# Design review: a nanobody against Ta1429

The target is the UPF0159 protein Ta1429 from Thermoplasma acidophilum.

Target sequence: EKVRLIKYSNEREEMQKVLALLMYPFAEDASGIISRIKAMELSEASAILERIRDLRKNRRMKVGRPFEAVNYVFEVTTNYGAFRDLQRHRFLSIVRKPLTVSYGFDVPPIIAKMPDLSEEYAEAMKDAERVYRIIKERYGAWIAQYAVPFAYRYPVVFTTNLAEATYFIELRSTPQAHFDLRDIAIRMYNEIKSVHPSLAGIIKFV

Starting nanobody, numbered sequentially along the chain: QVQLVESGGALVQPGGSLRLSCAASGFTFSNYQMRWYRQAPGKEREWVAAISYEGGSTAYEDSVKGRFTISRDDARNTVYLQMNSLKPEDTAVYYCATEGDYVWGTYEFDSWGQGTQVTVSS

Structure prediction before any mutation:
Amino acid sequence: EKVRLIKYSNEREEMQKVLALLMYPFAEDASGIISRIKAMELSEASAILERIRDLRKNRRMKVGRPFEAVNYVFEVTTNYGAFRDLQRHRFLSIVRKPLTVSYGFDVPPIIAKMPDLSEEYAEAMKDAERVYRIIKERYGAWIAQYAVPFAYRYPVVFTTNLAEATYFIELRSTPQAHFDLRDIAIRMYNEIKSVHPSLAGIIKFV
Amino acid sequence: QVQLVESGGALVQPGGSLRLSCAASGFTFSNYQMRWYRQAPGKEREWVAAISYEGGSTAYEDSVKGRFTISRDDARNTVYLQMNSLKPEDTAVYYCATEGDYVWGTYEFDSWGQGTQVTVSS
């Protein structure tokens, strides 16, 4: 799967953490906030989130530091070009596997529209795969990575939080974004919606 | 032990409607979000809809938004999926699920039942 959400926590607990941090600057003591938050019904919590959502007039307005308390781990399988662009975002940590020919390759849309060029592209990829396998047999997988074209996919695991995920999704989901990153952003949004339907409401500009 | 039992799947014509039910037991239902997934032949299981704990928020996959409605009855420990304007691409086995922590490919609860088959064809 191109985008997998591989770690998240119970939404009720995540909501309570965000609300506690949102309310902390206005409170005299933390224990009173915790008691109030634990007693708060979802309808009241959602109204607070909706107000924050409404105050954001454009995608450059960030959601705020309290949303950094909601953490996710994603695995993304994508080509190296898209991975380089993904790395420009401030994720908490990134771990990747070695480059290999095992996950297949992507064909750029402009090439896919041209049958003769698409065939030449696929032949070039097969040639690179053959070279990769020869080098791997003789010199090992780490050296063989240099034979892998940028179009080949590989999995990357990264951690992020809801504040950074919101920024990434809203920036890269526009029609003007590079097609690979736009697809990743939309898939990440759907994963977050599926597990955190209330908190995902803060993600406005998709 | 968590148990989820889906029902209500049927053969329907395009444009038709169907309501799925999922009976839940083995946990405090009202404290947990409920989700619907579907799996078409030869495809991966995909998320369809989610409803928050206490029912205050819903979310839908883009292809079903406006056509499907998720709801819950906490008194009966049941989640529903109302499916309107059904299309052939909605043909799948439908599963319900509940939330828990999801860590490195492992759900906190083993909540997958056998599902219920929905077939949309003329």
């Amino acid at each position: 799967e191109k985008v997998r959400l591989i770690k998240y926590s119970n939404e009720r607990e995540e909501m309570q953490k965000v609300l506690a941090l949102l309310m902390y600057p206005f409170a005299e003591d933390a224990s009173g906030i915790i008691s109030r938050i634990k007693a708060m019904e979802l309808s009241e919590a959602s109204a607070i989130l909706e107000r924050i959502r409404d105050l954001r007039k454009n995608r450059r307005m960030k959601v705020g530091r309290p949303f950094e308390a909601v953490n996710y781990v994603f695995e993304v399988t994508t080509n190296y070009g898209a991975f380089r662009d993904l790395q420009r975002h401030r994720f908490l940590s990134i771990v990747r596997k070695p480059l290999t020919v095992s996950y297949g390759f992507d064909v750029p849309p402009i090439i896919a529209k041209m049958p003769d060029l698409s065939e030449e592209y696929a032949e070039a990829m097969k040639d690179a795969e053959r070279v990769y396998r020869i080098i791997k047999e003789r010199y090992g997988a780490w050296i063989a990575q240099y034979a892998v074209p940028f179009a080949y996919r590989y999995p990357v695991v990264f951690t992020t939080n809801l504040a950074e995920a919101t920024y990434f999704i809203e920036l890269r989901s526009t029609p003007q974004a590079h097609f690979d990153l736009r697809d990743i952003a939309i898939r990440m949004y759907n994963e977050i919606k599926s597990v955190h339907p209330s908190l995902a409401g803060i993600i406005k500009f998709v | 032990q968590v148990q989820l039992v889906e029902s209500g799947g049927a053969l329907v014509q395009p444009g038709g409607s169907l309501r799925l039910s999922c009976a839940a037991s083995g946990f405090t239902f009202s404290n947990y979000q409920m989700r619907w997934y579907r799996q078409a032949p030869g495809k991966e299981r995909e998320w369809v809809a989610a409803i928050s704990y206490e029912g205050g928020s819903t979310a839908y996959e883009d292809s079903v938004k406006g056509r499907f409605t998720i709801s819950r009855d906490d008194a009966r420990n049941t989640v529903y999926l109302q499916m309107n304007s059904l299309k052939p691409e909605d043909t799948a086995v439908y599963y319900c699920a509940t939330e828990g922590d999801y860590v490195w490919g492992t759900y906190e609860f083993d909540s997958w039942g056998q599902g219920t088959q929905v077939t949309v064809s003329s």

Nothing here has been measured; all structures and effects on binding are computed predictions.

## Position 52 in CDR2

Design 1 changes the binder's serine 52 to tryptophan, and as a result predicted affinity toward the target is lost. A small hydroxyl gives way to the largest aromatic side chain, but neither this design nor its parent, the starting nanobody, settles into a reliable position on the target, so no contact explains the loss. The change is dropped.

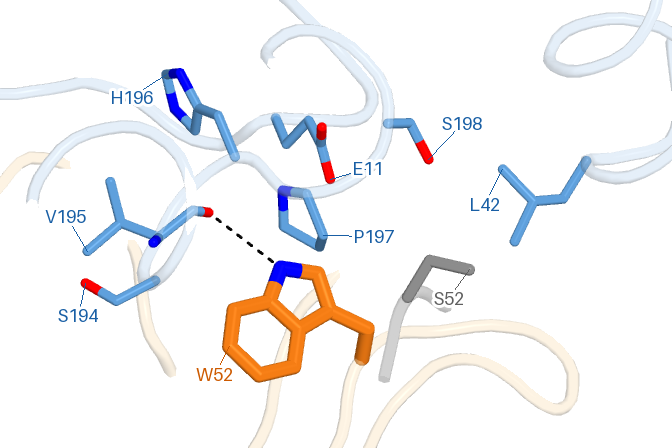
Serine 52 to tryptophan, with the old side chain in gray, the new one in orange and target residues, including Glu11, Val195 and Pro197, in blue. Throughout, dashed lines are the polar contacts of just the one model drawn; the text counts only contacts that most of the models share.

Design 2 changes serine 52 to leucine, and modelled binding worsens. The binder's placement is again uncertain. Both replacements are larger and more hydrophobic than serine, which may suit the starting sequence poorly, though there are no contacts to support that inference. Ser52 stays.

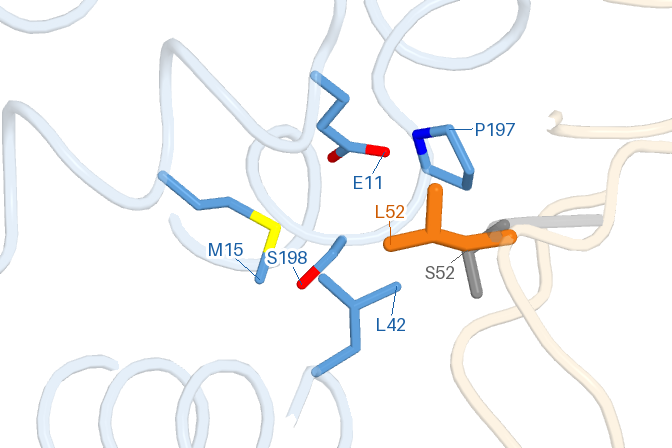
Serine 52 to leucine, shown with target residues Glu11, Met15, Leu42, Pro197 and Ser198.

## CDR1 and CDR3

Design 3 changes asparagine 31 to aspartate in CDR1 and threonine 98 to lysine in CDR3. Given this pair, binding is expected to be essentially unaltered. One loop gains a negative charge and the other a positive one, yet no dependable binding geometry emerges. The parent is kept.

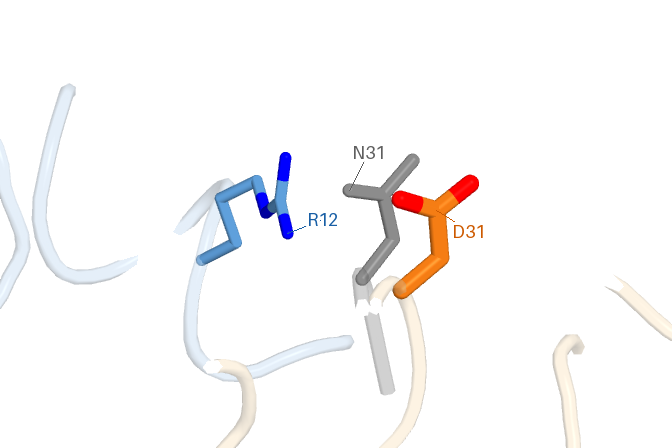
Asparagine 31 to aspartate, shown with the target's Arg12.

Design 4 combines asparagine 31 to aspartate with threonine 106 to serine in CDR3. With these, the nanobody is predicted to bind about as tightly as the parent. Serine retains threonine's hydroxyl and sheds its methyl group, but the complex remains too uncertain to show what either residue touches. Neither change is adopted.

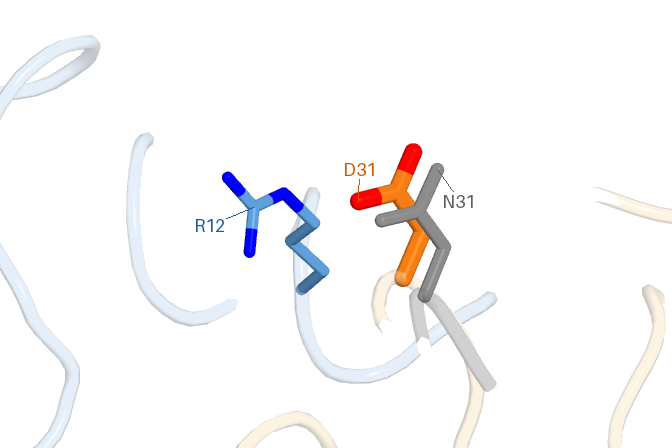
Asparagine 31 to aspartate in design 4, drawn with target residue Arg12.

## The binder face around positions 33, 50 and 59

Design 5 changes alanine 50 to threonine in CDR2, and the result is a gain in predicted affinity. The binder now takes up a defined position against a helical part of the target. Thr50 hydrogen bonds to the backbone of the target's Ser194 and rests against that residue and Pro197. Threonine plausibly suits this spot because it offers a hydroxyl, which alanine lacks, along with a methyl group for close packing. This design becomes the parent.

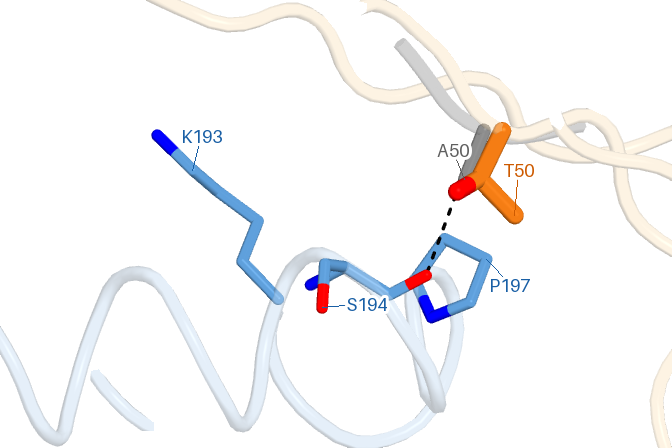
Alanine 50 to threonine, shown with target residues Lys193, Ser194 and Pro197.

Design 6 changes glutamine 33 to arginine in CDR1, together with threonine 50 to histidine, glutamate 54 to lysine, glycine 56 to methionine and alanine 59 to aspartate in CDR2. Computed binding with this set worsens sharply.

In the parent, besides the Thr50 bond, the binder's Gln33 and Glu54 hydrogen bond to the target backbone at Val195 and Leu42 respectively. Gly56 grazes the target's Leu42, and Ala59 lies against its Lys193. After the changes, the binder can no longer be placed reliably. A bulky ring at 50 or the reversed charge at 54 could be responsible, but the five changes cannot be separated, and all are discarded.

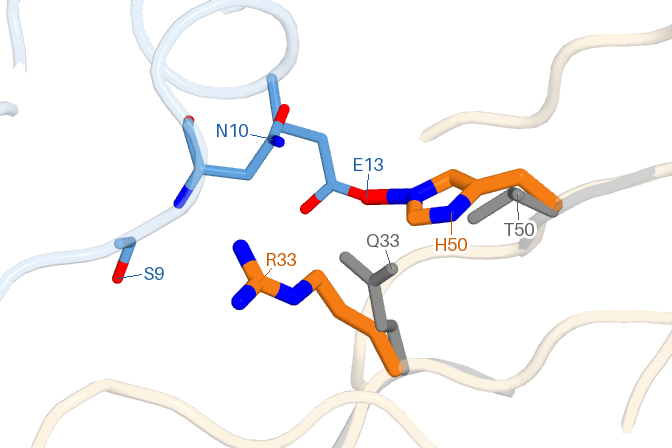
Glutamine 33 to arginine and threonine 50 to histidine, with the old binder laid onto the new pose and target residues Ser9, Asn10 and Glu13 drawn.

Design 7 changes glutamine 33 to alanine, threonine 50 to glycine and alanine 59 to tyrosine. Given these, expected binding is greatly diminished. The side chains that bonded to the target backbone at Val195 and Ser194 are cut away, a large ring replaces the methyl beside the target's Lys193, and the binder again has no settled position. Lost hydrogen bonds and crowding are both reasonable explanations, though neither is isolated. Design 5 remains the parent.

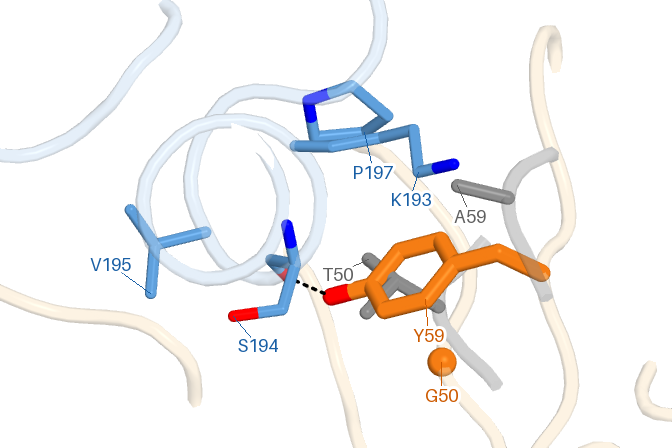
Alanine 59 to tyrosine and threonine 50 to glycine, shown with target residues Lys193, Ser194, Val195 and Pro197.

Design 8 changes asparagine 31 to aspartate, glutamine 33 to arginine, threonine 50 to alanine, threonine 98 to lysine and threonine 106 to serine. With these, the nanobody is predicted to bind the target more tightly.

The binder shifts on the target. Arg33 keeps glutamine's packing and backbone hydrogen bond at the target's Val195, while Ala50 only brushes Ser194. The binder's Arg35 now bonds to the Ser194 backbone, perhaps making up for the missing threonine. Ser106 comes to lie against the target's Lys7, and framework Glu44 bonds to the backbone of its Lys2. In exchange, the binder's Tyr53 leaves target residues Arg12 and Leu42, and Glu54 loses its bond to Leu42. Neither Asp31 nor Lys98 makes a lasting contact.

Arg33 is a tempting explanation, since the changes at 31, 98 and 106 do little in designs 3 and 4, but it is not tested alone. The whole set goes forward as the new parent.

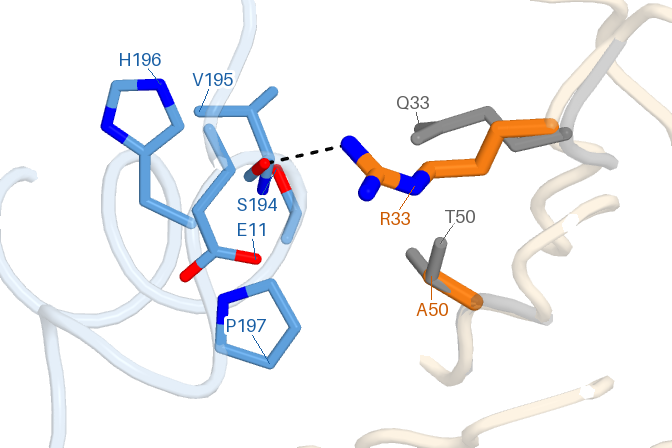
Glutamine 33 to arginine and threonine 50 to alanine, with the old binder laid onto the new pose and target residues including Glu11, Ser194 and Val195.

Design 9 changes serine 52 to tryptophan and, in CDR3, tryptophan 104 to lysine. Predicted affinity is neither gained nor lost as a result. Where Ser52 has no regular partner, Trp52 covers the target's Val195 and Pro197, a natural nonpolar match. The binder's Arg35 stops packing against Ser194, however, which may offset any benefit. Position 104 engages the target in neither form. The parent stands.

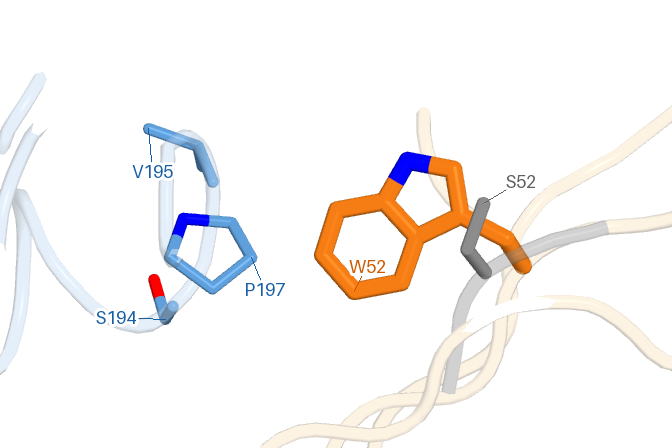
Serine 52 to tryptophan, shown with target residues Ser194, Val195 and Pro197.

Design 10 changes alanine 50 to threonine, alanine 59 to serine and, in the framework, lysine 65 to glutamate. Modelled binding with these improves.

Thr50 recovers its hydrogen bond to the target's Ser194 backbone, and Ser59 sits against Pro197 as alanine does in the parent. Glu65 just reaches the target's Lys193, where a negative charge should be more welcome than a positive one. Elsewhere, Ser106 gains a bond to the backbone of the target's Tyr8, while the binder's Trp47 parts from Asn190. Design 5 makes Thr50 a likely contributor, although its share here is unknown. All three changes pass into the new parent.

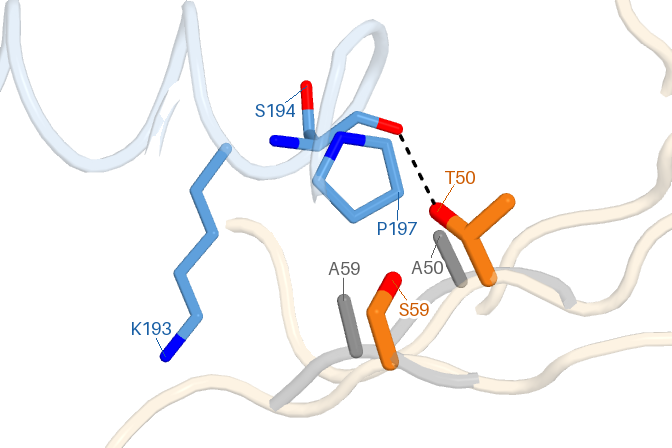
Alanine 59 to serine and alanine 50 to threonine, shown with target residues Lys193, Ser194 and Pro197.

## The CDRs and the target segment from Tyr8 to Glu13

Design 11 changes arginine 33 to lysine. Given this change alone, expected binding is diminished. Lys33 forms a salt bridge with the target's Glu11 and leans on Pro197, giving up arginine's hold on Val195. The effects spread: the binder's Tyr102 loses its hydrogen bond to Glu13, and Glu44 trades packing against Lys2 and Arg187 for a salt bridge with Arg187. Trp47 and Thr50 gain some packing. Positive charge alone therefore seems insufficient at 33, and arginine's broad, flat guanidinium group may better support the surrounding interface. Arg33 stays.

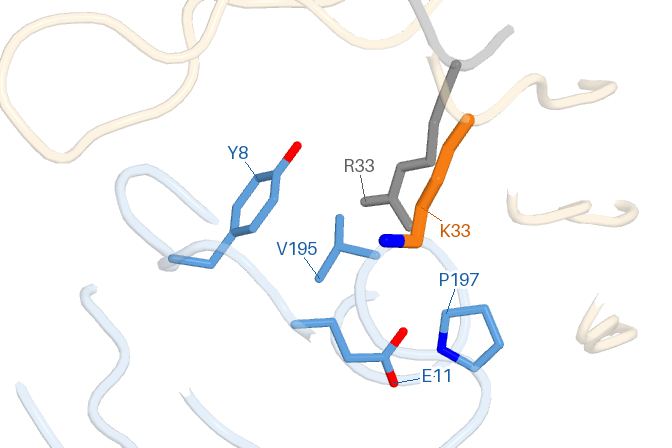
Arginine 33 to lysine, shown with target residues Tyr8, Glu11, Val195 and Pro197.

Design 12 changes tyrosine 53 to serine and serine 59 to valine in CDR2, and tyrosine 107 to phenylalanine in CDR3. With these, the nanobody appears in the prediction to bind about as tightly as the parent.

Phe107 keeps the backbone pairing with the target's Tyr8 and still lies along the loop from Tyr8 to Asn10, but without a hydroxyl it loses the bond to Asn10. Val59 touches the target's Lys193 as well as Pro197, and shortening Tyr53 removes only a glancing contact with Asn10. The binder's Trp47 regains Asn190, while Ser106 loses its bond to Tyr8 and Tyr102 its packing against Glu13. These gains and losses may cancel. The parent is retained.

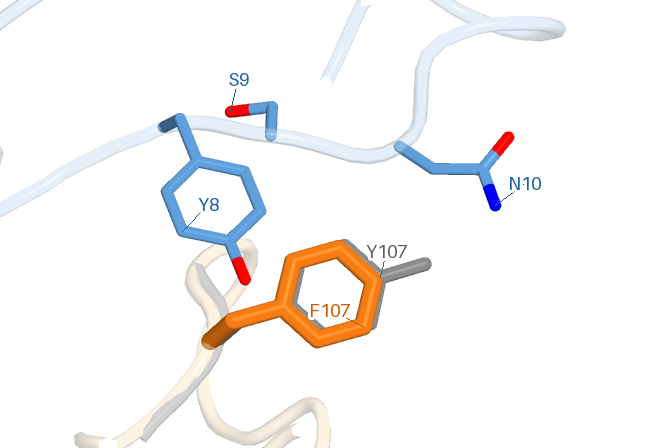
Tyrosine 107 to phenylalanine, shown with target residues Tyr8, Ser9 and Asn10.

Design 13 changes aspartate 31 to glutamate, arginine 33 to lysine and tryptophan 104 to lysine. The result is no clear gain or loss of predicted affinity. Lys33 again exchanges the target's Val195 for Glu11 and Pro197. The binder's Trp47 and Thr50 add packing on the helical patch, while Glu44 lets go of the target's Glu1 and Lys2. Positions 31 and 104 have no persistent partner before or after, so the contacts leave it unclear why this fares better than design 11. Nothing is carried forward.

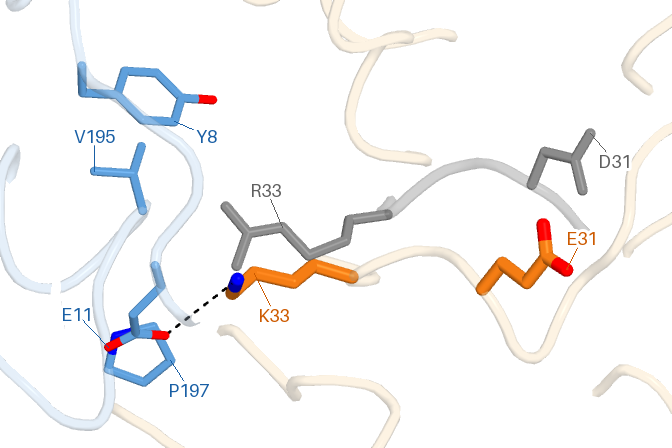
Arginine 33 to lysine and aspartate 31 to glutamate, shown with target residues Tyr8, Glu11, Val195 and Pro197.

Design 14 changes aspartate 31 to glutamate and arginine 33 to lysine, and computed binding worsens. Here Lys33 both pairs with the target's Glu11 and keeps the Val195 backbone bond, so loss of that bond cannot be the whole problem with lysine. Packing against Val195 is missing in every lysine variant, as is Glu44's packing against Lys2, and these may matter more. Design 13 differs only in having Lys104, which suggests that residue compensates in this setting, for reasons the contacts do not reveal. The parent is unchanged.

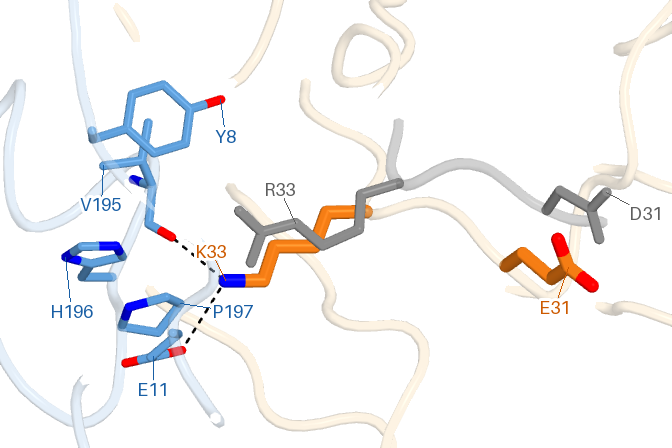
Arginine 33 to lysine and aspartate 31 to glutamate, shown with target residues Tyr8, Glu11, Val195, His196 and Pro197.

## The whole interface

Design 10 is the best overall, predicted to bind far better than the starting nanobody, with an interface modelled at moderate confidence. It differs from the start in carrying Asp31, Arg33, Thr50, Ser59, Glu65, Lys98 and Ser106.

Its sequence: QVQLVESGGALVQPGGSLRLSCAASGFTFSDYRMRWYRQAPGKEREWVATISYEGGSTSYEDSVEGRFTISRDDARNTVYLQMNSLKPEDTAVYYCAKEGDYVWGSYEFDSWGQGTQVTVSS

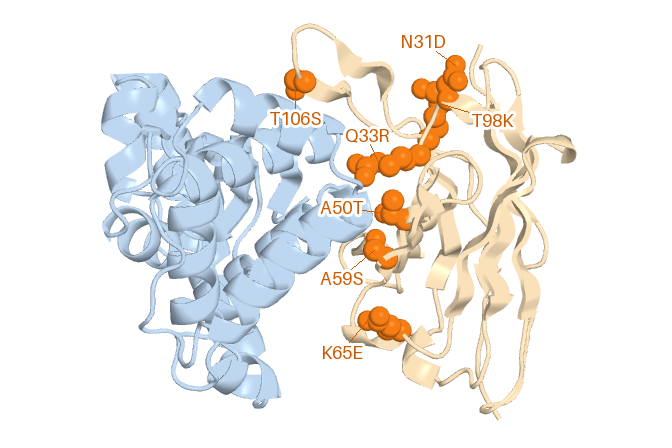
The whole final complex, with the target in pale blue, the binder in pale orange and the side chains that differ from the start as orange spheres.

The predictions favor a binder that hydrogen bonds to the backbone of the target's helical patch at Ser194 and Val195. Arginine at 33, arginine at 35 and the small hydroxyl-bearing threonine at 50 do this work. Around them, the binder's Trp47 supplies aromatic packing, while Asp62 and the Tyr60 backbone engage the target's Lys193. Compact side chains such as alanine, serine and valine fit at 59.

They also favor a CDR3 laid along the target's N-terminal strand and loop. The binder's Tyr102, Tyr107 and Phe109 provide aromatic surface, and Glu99, Gly105 and Ser106 add hydrogen bonds to the target's Tyr8 and Ser9. The hydroxyl at 107 seems dispensable, at least alongside the other changes in design 12. Framework Glu44 extends the interface to the target's Glu1, Lys2 and Arg187. Many of these binder positions are never varied, so their roles rest on modelled contacts alone.

The predictions argue against lysine in place of arginine at 33, despite its salt bridge, and against remodelling 33, 50 and 59 together with drastic changes of size or charge. Bulky hydrophobic residues at 52 are unfavorable in the starting sequence, and tryptophan there brings no evident gain even when it reaches the target.